Interviewer: How does a nanobody grip a mostly helical surface where greasy side chains lie among charged ones? The target is an ArnR1-like winged helix-turn-helix domain-containing protein from Nitrososphaerota.

The target sequence is: MPLNAAGWSNRGWLEIIEFILLMCENGARKTHVMYRCNLNSKQINQYLEFLLDSGMLEMIQERPSSKRYIYKTTDLGKKFIAHYKQLASLFTKAPPPSLT

The starting nanobody is: EVQLVESGGGLVQPGGSLRLSCAASDYTLSNAINGWYRQAPGKGREFVAAIFPGDITGYADSVKGRFTISRDNSKNTVYLQMNSLRAEDTAVYYCAAFDFRSGFKSYWGQGTQVTVSS

The two are predicted to dock like this:
Amino acid sequence: MPLNAAGWSNRGWLEIIEFILLMCENGARKTHVMYRCNLNSKQINQYLEFLLDSGMLEMIQERPSSKRYIYKTTDLGKKFIAHYKQLASLFTKAPPPSLT
Amino acid sequence: EVQLVESGGGLVQPGGSLRLSCAASDYTLSNAINGWYRQAPGKGREFVAAIFPGDITGYADSVKGRFTISRDNSKNTVYLQMNSLRAEDTAVYYCAAFDFRSGFKSYWGQGTQVTVSS
């Protein structure tokens, strides 16, 4: 079953972002996120890099001194979740950026 | 091409204030998440403040109550008002824009130096 079982065909990037941030609220491994999103490694890396760069996710050790790192949603990421419907409406009304 | 240009950095004494500006060309900032990030010598880059479309804002705990992010859409410019500056605020400050609409594009400025010293 694709992630769109509730009528979500052709998932939008904002929907994927919200889903990743929700999954990572209590911390999640990359492989768990990749599996749940039905994304390959290249795709999930693009999302994770963007979310890390923006400050909506952070990488932390799963336990003190653990070699394993997990992704955890920051306070900024939680603000994205809390305001998702408003943000999605505003992003979809904007014209695409100009391309050369 | 998209360019973000920071300005307003400088040398200031502890307790002082600075206002940083980030002006964009070839990109409309009001449709992106805009943020300020900083990097002190020998440290990684850290989040400072962000403003979302609809003027929803977020701050790092270390700057809450002292820094204010804002946006003037008519000037296509994002600001960071920094009050009650401390030595630990010394860093290069970078402006960024994060566009979710097409292909995970992020845009970064070249940075402006802020130095807080007695």

Designer: It has to cover nonpolar surface without stranding charges away from water or a partner. Every structure and binding effect here is a computed judgement of a modelled interface, with nothing measured. Each step starts from the best design so far, and only improvements carry forward. Changes are always in the binder, and numbering is sequential along each chain, without an antibody scheme.

Interviewer: Describe how p.Phe100Pro binds compared with the starting design.

Designer: It is predicted to bind more weakly. Phe100, in the CDR3 loop, rests against the target's Leu14, Phe50, Met56 and Phe91. With proline, no reliable binding arrangement emerges. Losing the aromatic ring probably leaves that patch uncovered, and proline may also distort the loop.

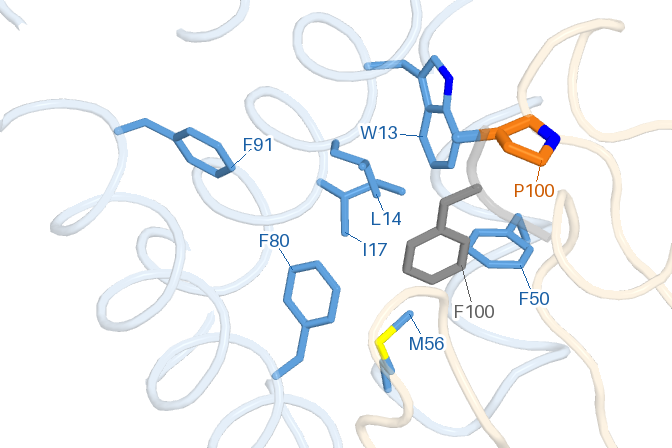
The p.Phe100Pro change near target Leu14, Phe50, Met56 and Phe91, with the old side chain gray, the new orange and target residues blue. In every panel, a dashed line is a polar contact in that particular model; only those that persist from model to model count as bonds in the text.

Interviewer: Should p.Phe52Asp bind worse than the best design so far?

Designer: Yes, it is expected to. Phe52 in CDR2 lies against the target's Leu76, Phe80 and Leu87, and the variant cannot be placed with confidence. Burying a carboxylate among those hydrophobic groups would probably be costly.

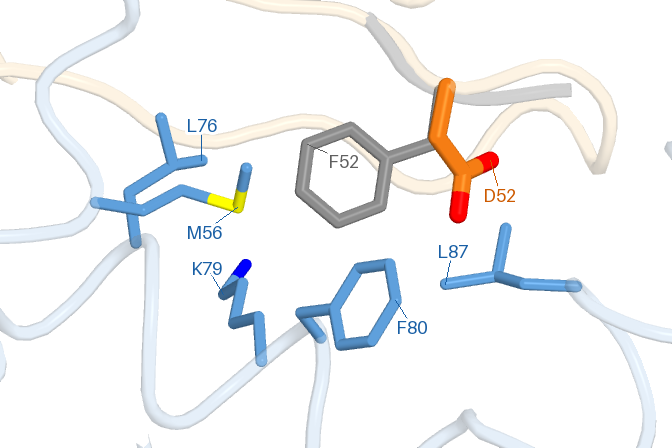
The p.Phe52Asp change overlaid on the earlier pose, near target Leu76, Phe80 and Leu87.

Interviewer: Is p.Ile56Leu a stronger or weaker binder?

Designer: Weaker, by prediction. Ile56 in CDR2 touches the target's His83 and Leu87, while leucine leaves the docking uncertain. Size and greasiness hardly differ, so the position of the branch may matter.

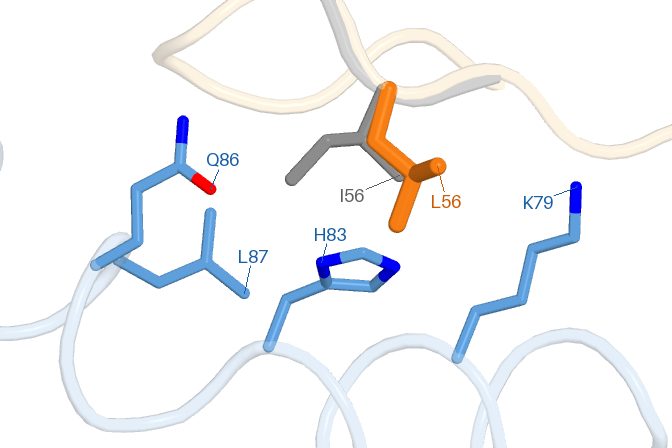
The p.Ile56Leu change overlaid on the earlier pose, near target His83 and Leu87.

Interviewer: Is binding preserved, improved or reduced following p.Phe98His?

Designer: Reduced, in the model. Phe98 in CDR3 covers the target's Phe50, Asp53 and Ser54. Histidine gives no dependable complex, perhaps because its smaller, more polar ring is a poorer partner for Phe50.

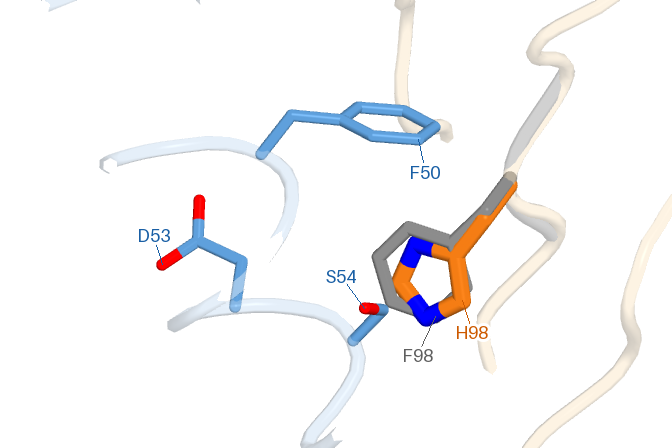
The p.Phe98His change overlaid on the earlier pose, near target Phe50, Asp53 and Ser54.

Interviewer: Quick check on p.Ala32Ile with p.Pro53Leu: gain, loss or wash?

Designer: A predicted loss. Ala32 in CDR1 has no steady contact, while Pro53 in CDR2 meets the target's Leu90 and Phe91. The variant's placement is unresolved, and this step cannot show which change is responsible.

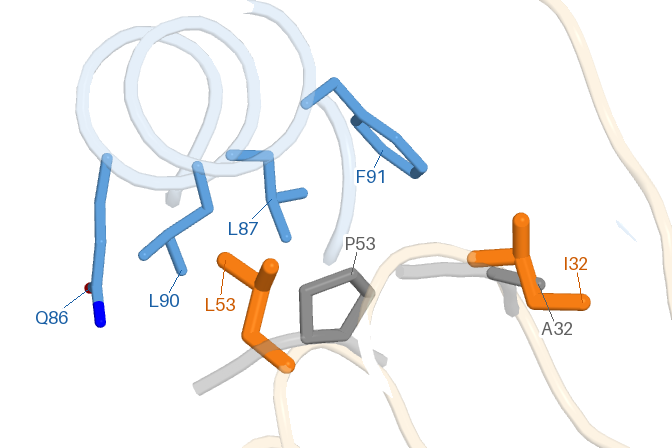
The p.Ala32Ile and p.Pro53Leu changes overlaid on the earlier pose, with target Leu90 and Phe91.

Interviewer: Where does p.Gly58Ser stand relative to the best design so far?

Designer: Behind it in computed binding, so the starting design remains. Gly58 in CDR2 only grazes the target's Leu76 and Lys79, and serine yields no trustworthy pose. Such faint contacts do not explain the loss.

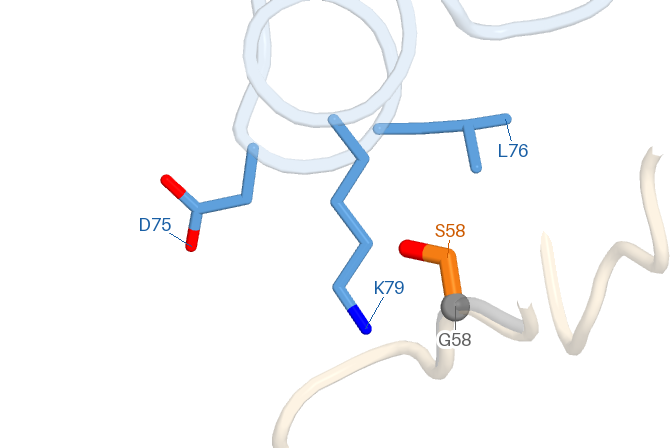
The p.Gly58Ser change overlaid on the earlier pose, near target Leu76 and Lys79.

Interviewer: Describe how p.Ser106Lys compares.

Designer: It is predicted to bind far more tightly, and it carries forward. Ser106 in CDR3 has no consistent partner. Lysine forms salt bridges with the target's Glu49 and Asp53 and lies against Phe50 and Asp53. Those acids sit about a helical turn apart, which seems to suit a long side chain with a positive tip.

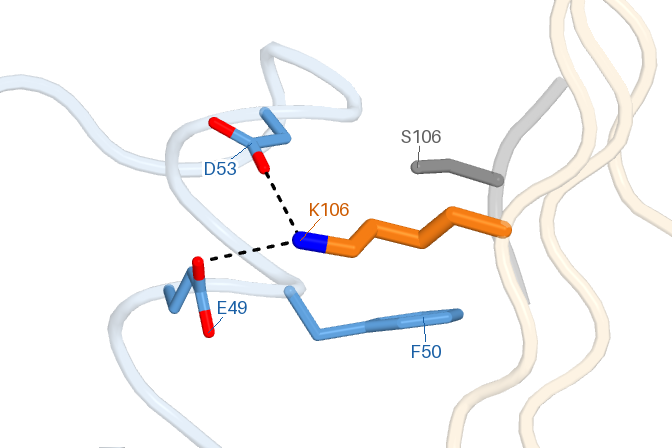
The p.Ser106Lys change beside target Glu49, Phe50 and Asp53.

Interviewer: Should p.Phe98Trp bind worse than this new design?

Designer: Yes, far worse, by prediction. Phenylalanine's fit against the target's Phe50, Asp53 and Ser54 gives way to an uncertain pose. Since histidine also loses, the spot appears to want phenylalanine's particular size and nonpolar character.

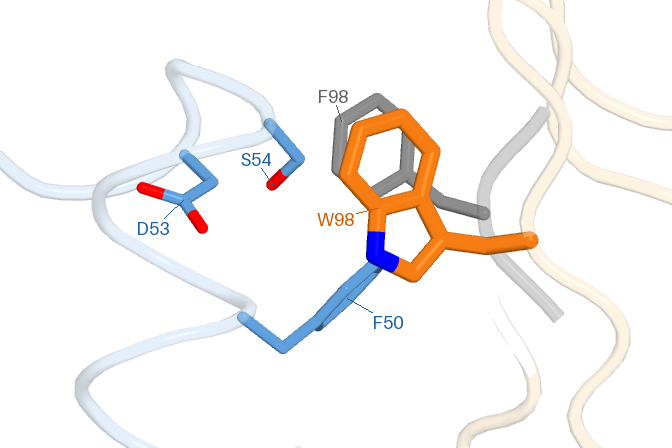
The p.Phe98Trp change beside target Phe50, Asp53 and Ser54.

Interviewer: Is p.Pro53Phe stronger or weaker?

Designer: Much weaker, in the model. Proline touches the target's Leu90 and Phe91, whereas phenylalanine touches Leu87 and Leu90. A bulky, rigid ring may sit awkwardly here, though that exchange hardly explains so large a drop.

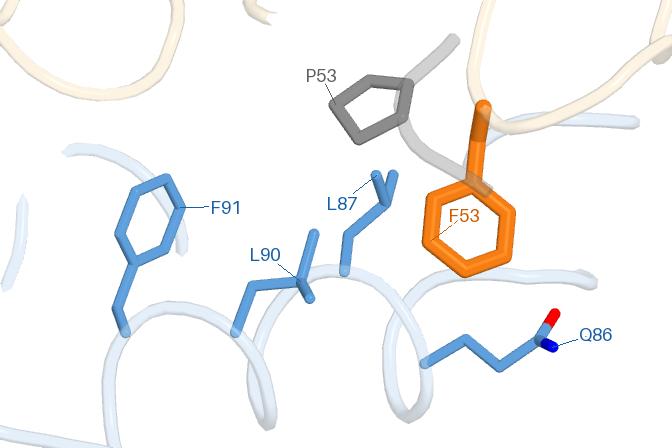
The p.Pro53Phe change beside target Leu87, Leu90 and Phe91.

Interviewer: Does p.Lys106Gln preserve, improve or reduce binding?

Designer: It greatly reduces predicted binding. Glutamine is fairly long and polar, but cannot replace lysine's salt bridges to the target's Glu49 and Asp53, and no convincing complex forms. That points to the charge as important.

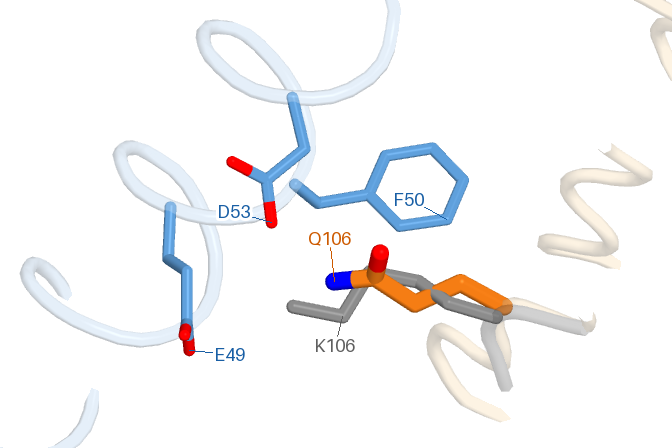
The p.Lys106Gln change overlaid on the earlier pose, near target Glu49, Phe50 and Asp53.

Interviewer: And p.Phe104Met: gain, loss or wash?

Designer: A computed wash, so Phe104 stays. This CDR3 ring leans on the target's Tyr47 and Phe50. Methionine keeps those partners and adds Gln46, suggesting that a flexible hydrophobic chain can stand in for the ring.

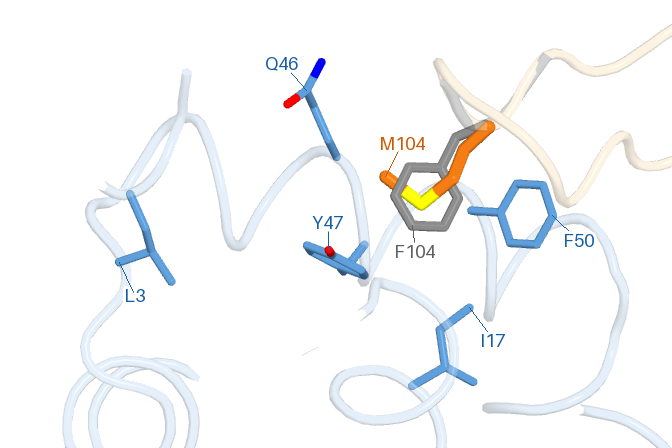
The p.Phe104Met change beside target Gln46, Tyr47 and Phe50.

Interviewer: Where does p.Arg101Lys with p.Phe104Leu stand?

Designer: Ahead in predicted binding, and both are kept. In CDR3, Lys101 touches the target's Phe91 as arginine does. Leu104 retains the target's Tyr47 and Phe50 and adds Trp13 and Gln46. Elsewhere, binder Gly103 gains a backbone hydrogen bond to target Gln46, while binder Pro53 leaves target Leu90. The loop may settle more snugly, but neither change can take the credit alone.

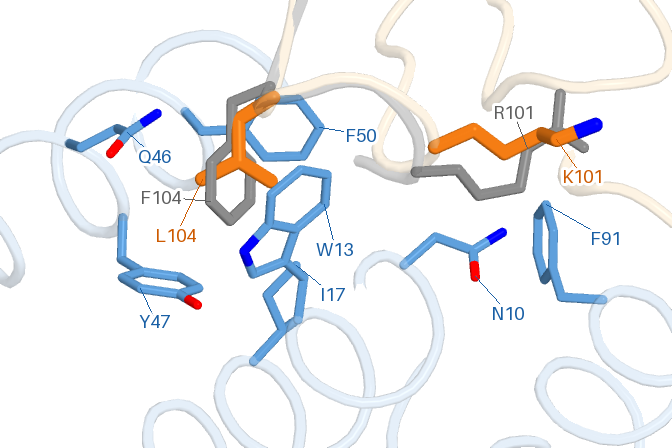
The p.Arg101Lys and p.Phe104Leu changes with target Trp13, Gln46, Tyr47, Phe50 and Phe91.

Interviewer: Describe how p.Lys101Thr with p.Gly103Ile compares.

Designer: It is expected to bind more weakly. Position 101 trades contact with the target's Phe91 for a backbone hydrogen bond to Trp13. Position 103 loses its backbone bond to the target's Gln46 and instead presses against Trp13, Gln46, Tyr47 and Phe50. The added packing apparently fails to repay what is lost, though the changes cannot be separated.

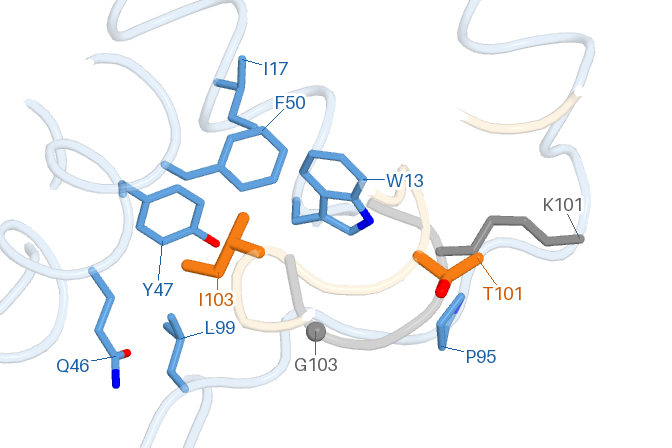
The p.Lys101Thr and p.Gly103Ile changes near target Trp13, Gln46, Tyr47 and Phe50, with the old binder overlaid on the new pose.

Interviewer: Should p.Lys106His bind worse than the best design so far?

Designer: Yes, the prediction is far worse. Histidine touches and hydrogen-bonds to the target's Asp53, but the salt bridges to Glu49 and Asp53 vanish, along with the Phe50 contact. Binder Phe52 also loses target Lys79. Histidine is shorter and mostly neutral, so it probably lacks both the reach and the charge.

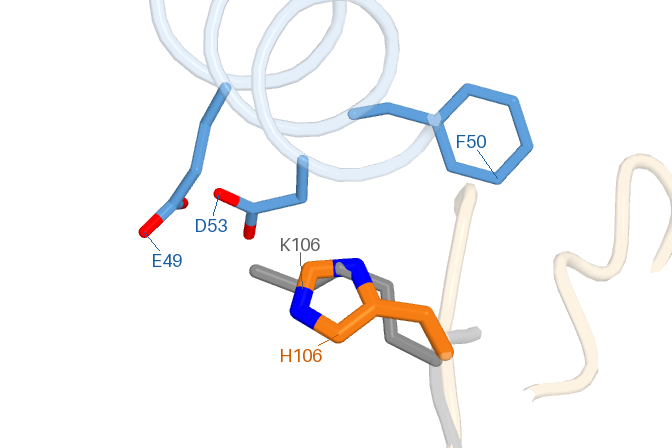
The p.Lys106His change beside target Glu49, Phe50 and Asp53.

Interviewer: Is p.Lys105Tyr a stronger or weaker binder?

Designer: Much weaker, as modelled. Lys105 in CDR3 merely brushes the target's Phe50, yet tyrosine leaves the binder without a reliable placement. The direct contacts offer no explanation.

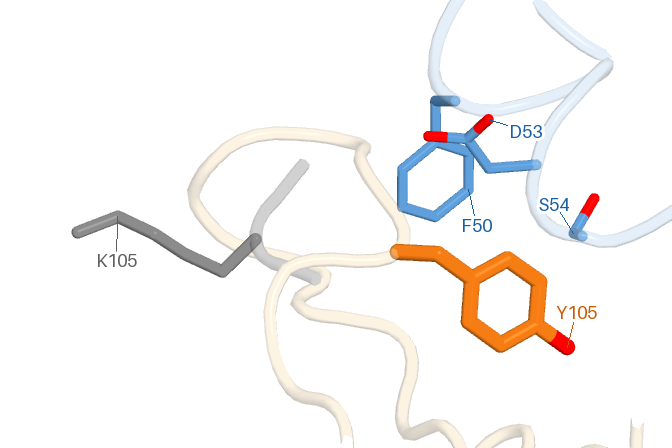
The p.Lys105Tyr change overlaid on the earlier pose, near target Phe50, Asp53 and Ser54.

Interviewer: Is binding preserved, improved or reduced by p.Pro53Leu alone?

Designer: Improved, by prediction, and it is kept. Proline at this stage touches the target's Leu87 and Phe91, while leucine lies along His83, Gln86 and Leu87. Other binder residues shift too: Asn31 gains target Phe91, Ile56 gains target Lys79, and Ile33 moves from target Met56 to Leu76. Binder Phe52 and Phe100 lose target Leu76 and Leu14, respectively.

Leucine may fit this helix better than the larger phenylalanine. Its earlier loss alongside p.Ala32Ile could reflect that partner or the different CDR3.

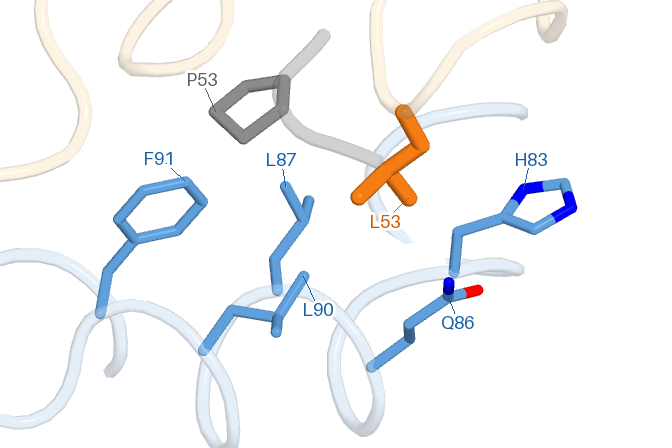
The p.Pro53Leu change beside target His83, Gln86, Leu87 and Phe91.

Interviewer: Quick check on p.Asp99Arg: gain, loss or wash?

Designer: A large predicted loss. Asp99 in CDR3 scarcely reaches the target's Trp13 and Phe50, and arginine gives no settled complex. Reversing the charge might disturb the loop itself, but the target contacts cannot establish that.

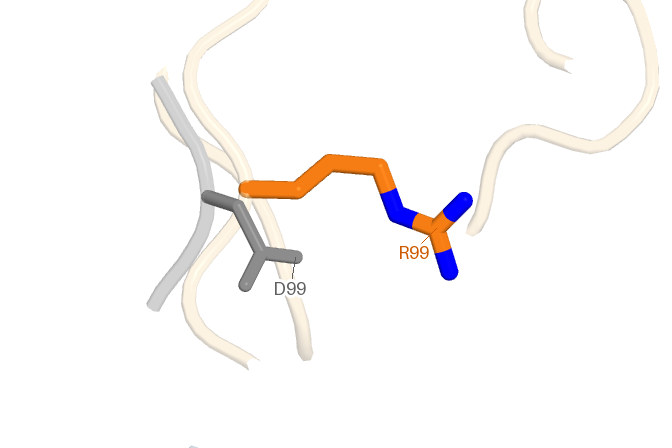
The p.Asp99Arg change, with no target residue close enough to draw.

Interviewer: Where does p.Asp99Leu with p.Lys106Leu stand?

Designer: Far behind in computed binding, with no dependable pose. Asp99 has only glancing contacts to lose, whereas Leu106 cannot keep the salt bridges to the target's Glu49 and Asp53. That fits the other replacements of Lys106, although removing Asp99 may also hurt.

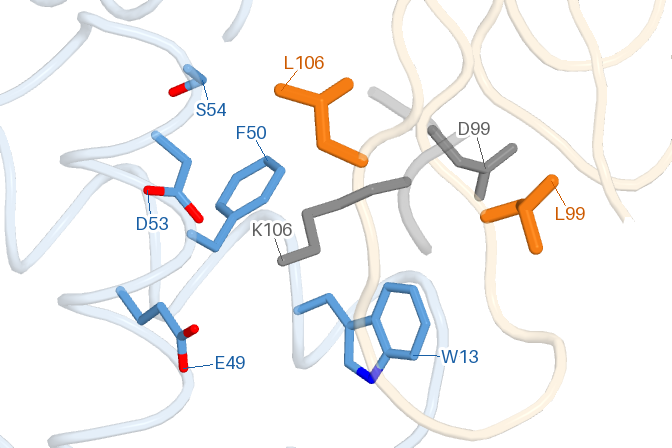
The p.Asp99Leu and p.Lys106Leu changes with target Trp13, Glu49, Phe50 and Asp53.

Interviewer: Describe how p.Ile33Leu binds compared with the best design so far.

Designer: It is predicted to bind more tightly, and it is kept. Ile33 in CDR1 touches the target's Leu76, while leucine reaches Met56 as well. Binder Leu104 also picks up target Trp13 again. Moving the branch away from the backbone may fill this hydrophobic spot better.

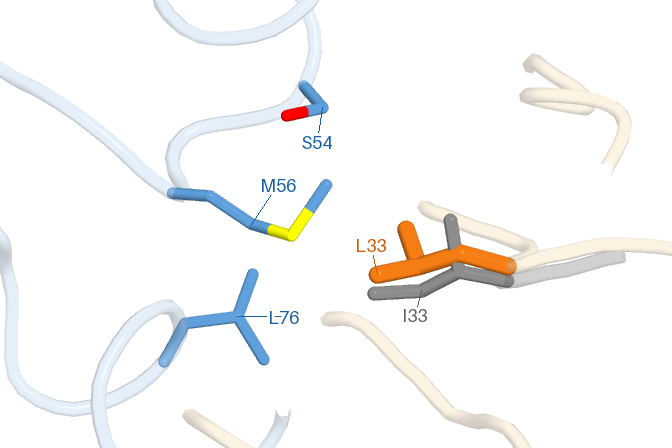
The p.Ile33Leu change beside target Ser54, Met56 and Leu76.

Interviewer: Which design is best overall?

Designer: The one carrying p.Ile33Leu, p.Pro53Leu, p.Arg101Lys, p.Phe104Leu and p.Ser106Lys. It is predicted to bind far better than the start, and its interface is modelled with confidence.

Its sequence is: EVQLVESGGGLVQPGGSLRLSCAASDYTLSNALNGWYRQAPGKGREFVAAIFLGDITGYADSVKGRFTISRDNSKNTVYLQMNSLRAEDTAVYYCAAFDFKSGLKKYWGQGTQVTVSS

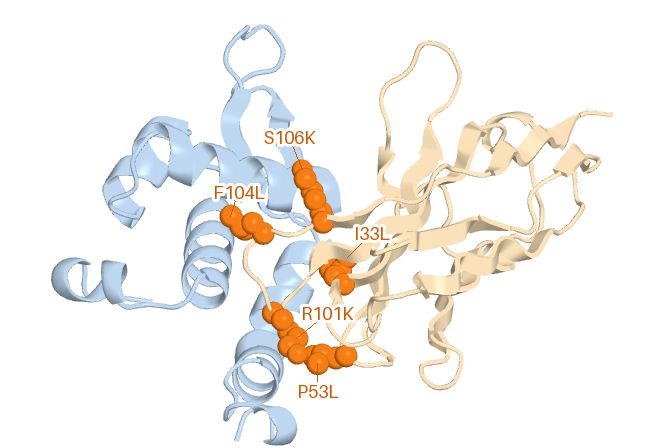
The whole final complex, with the target pale blue, the binder pale orange and side chains that differ from the start as orange spheres.

Interviewer: What does this target want from a binder?

Designer: The predictions favor a closely fitted hydrophobic face with a well-placed positive charge. Binder Lys106 supplies that charge to the target's Glu49 and Asp53. Phenylalanine is favored at binder positions 52 and 100, over the target's Phe80 and Leu87, and at 98, against the target's Phe50.

Around those rings, they favor medium-sized aliphatic chains on the binder: Leu33 on target Met56 and Leu76, and Leu53 and Ile56 along the helix bearing target His83. Position 104 accepts several hydrophobic shapes, with leucine favored in company with Lys101. Binder Tyr37 and Thr57 add hydrogen bonds to target Ser54 and Lys79, though no step tests them.

The predictions disfavor neutralizing Lys106, putting an acid at binder position 52 or proline at 100, swapping the ring at 98, and placing phenylalanine at 53. They also favor leaving the binder's Gly58, Asp99 and Lys105 alone, since a residue that hardly touches the target is not necessarily free to change.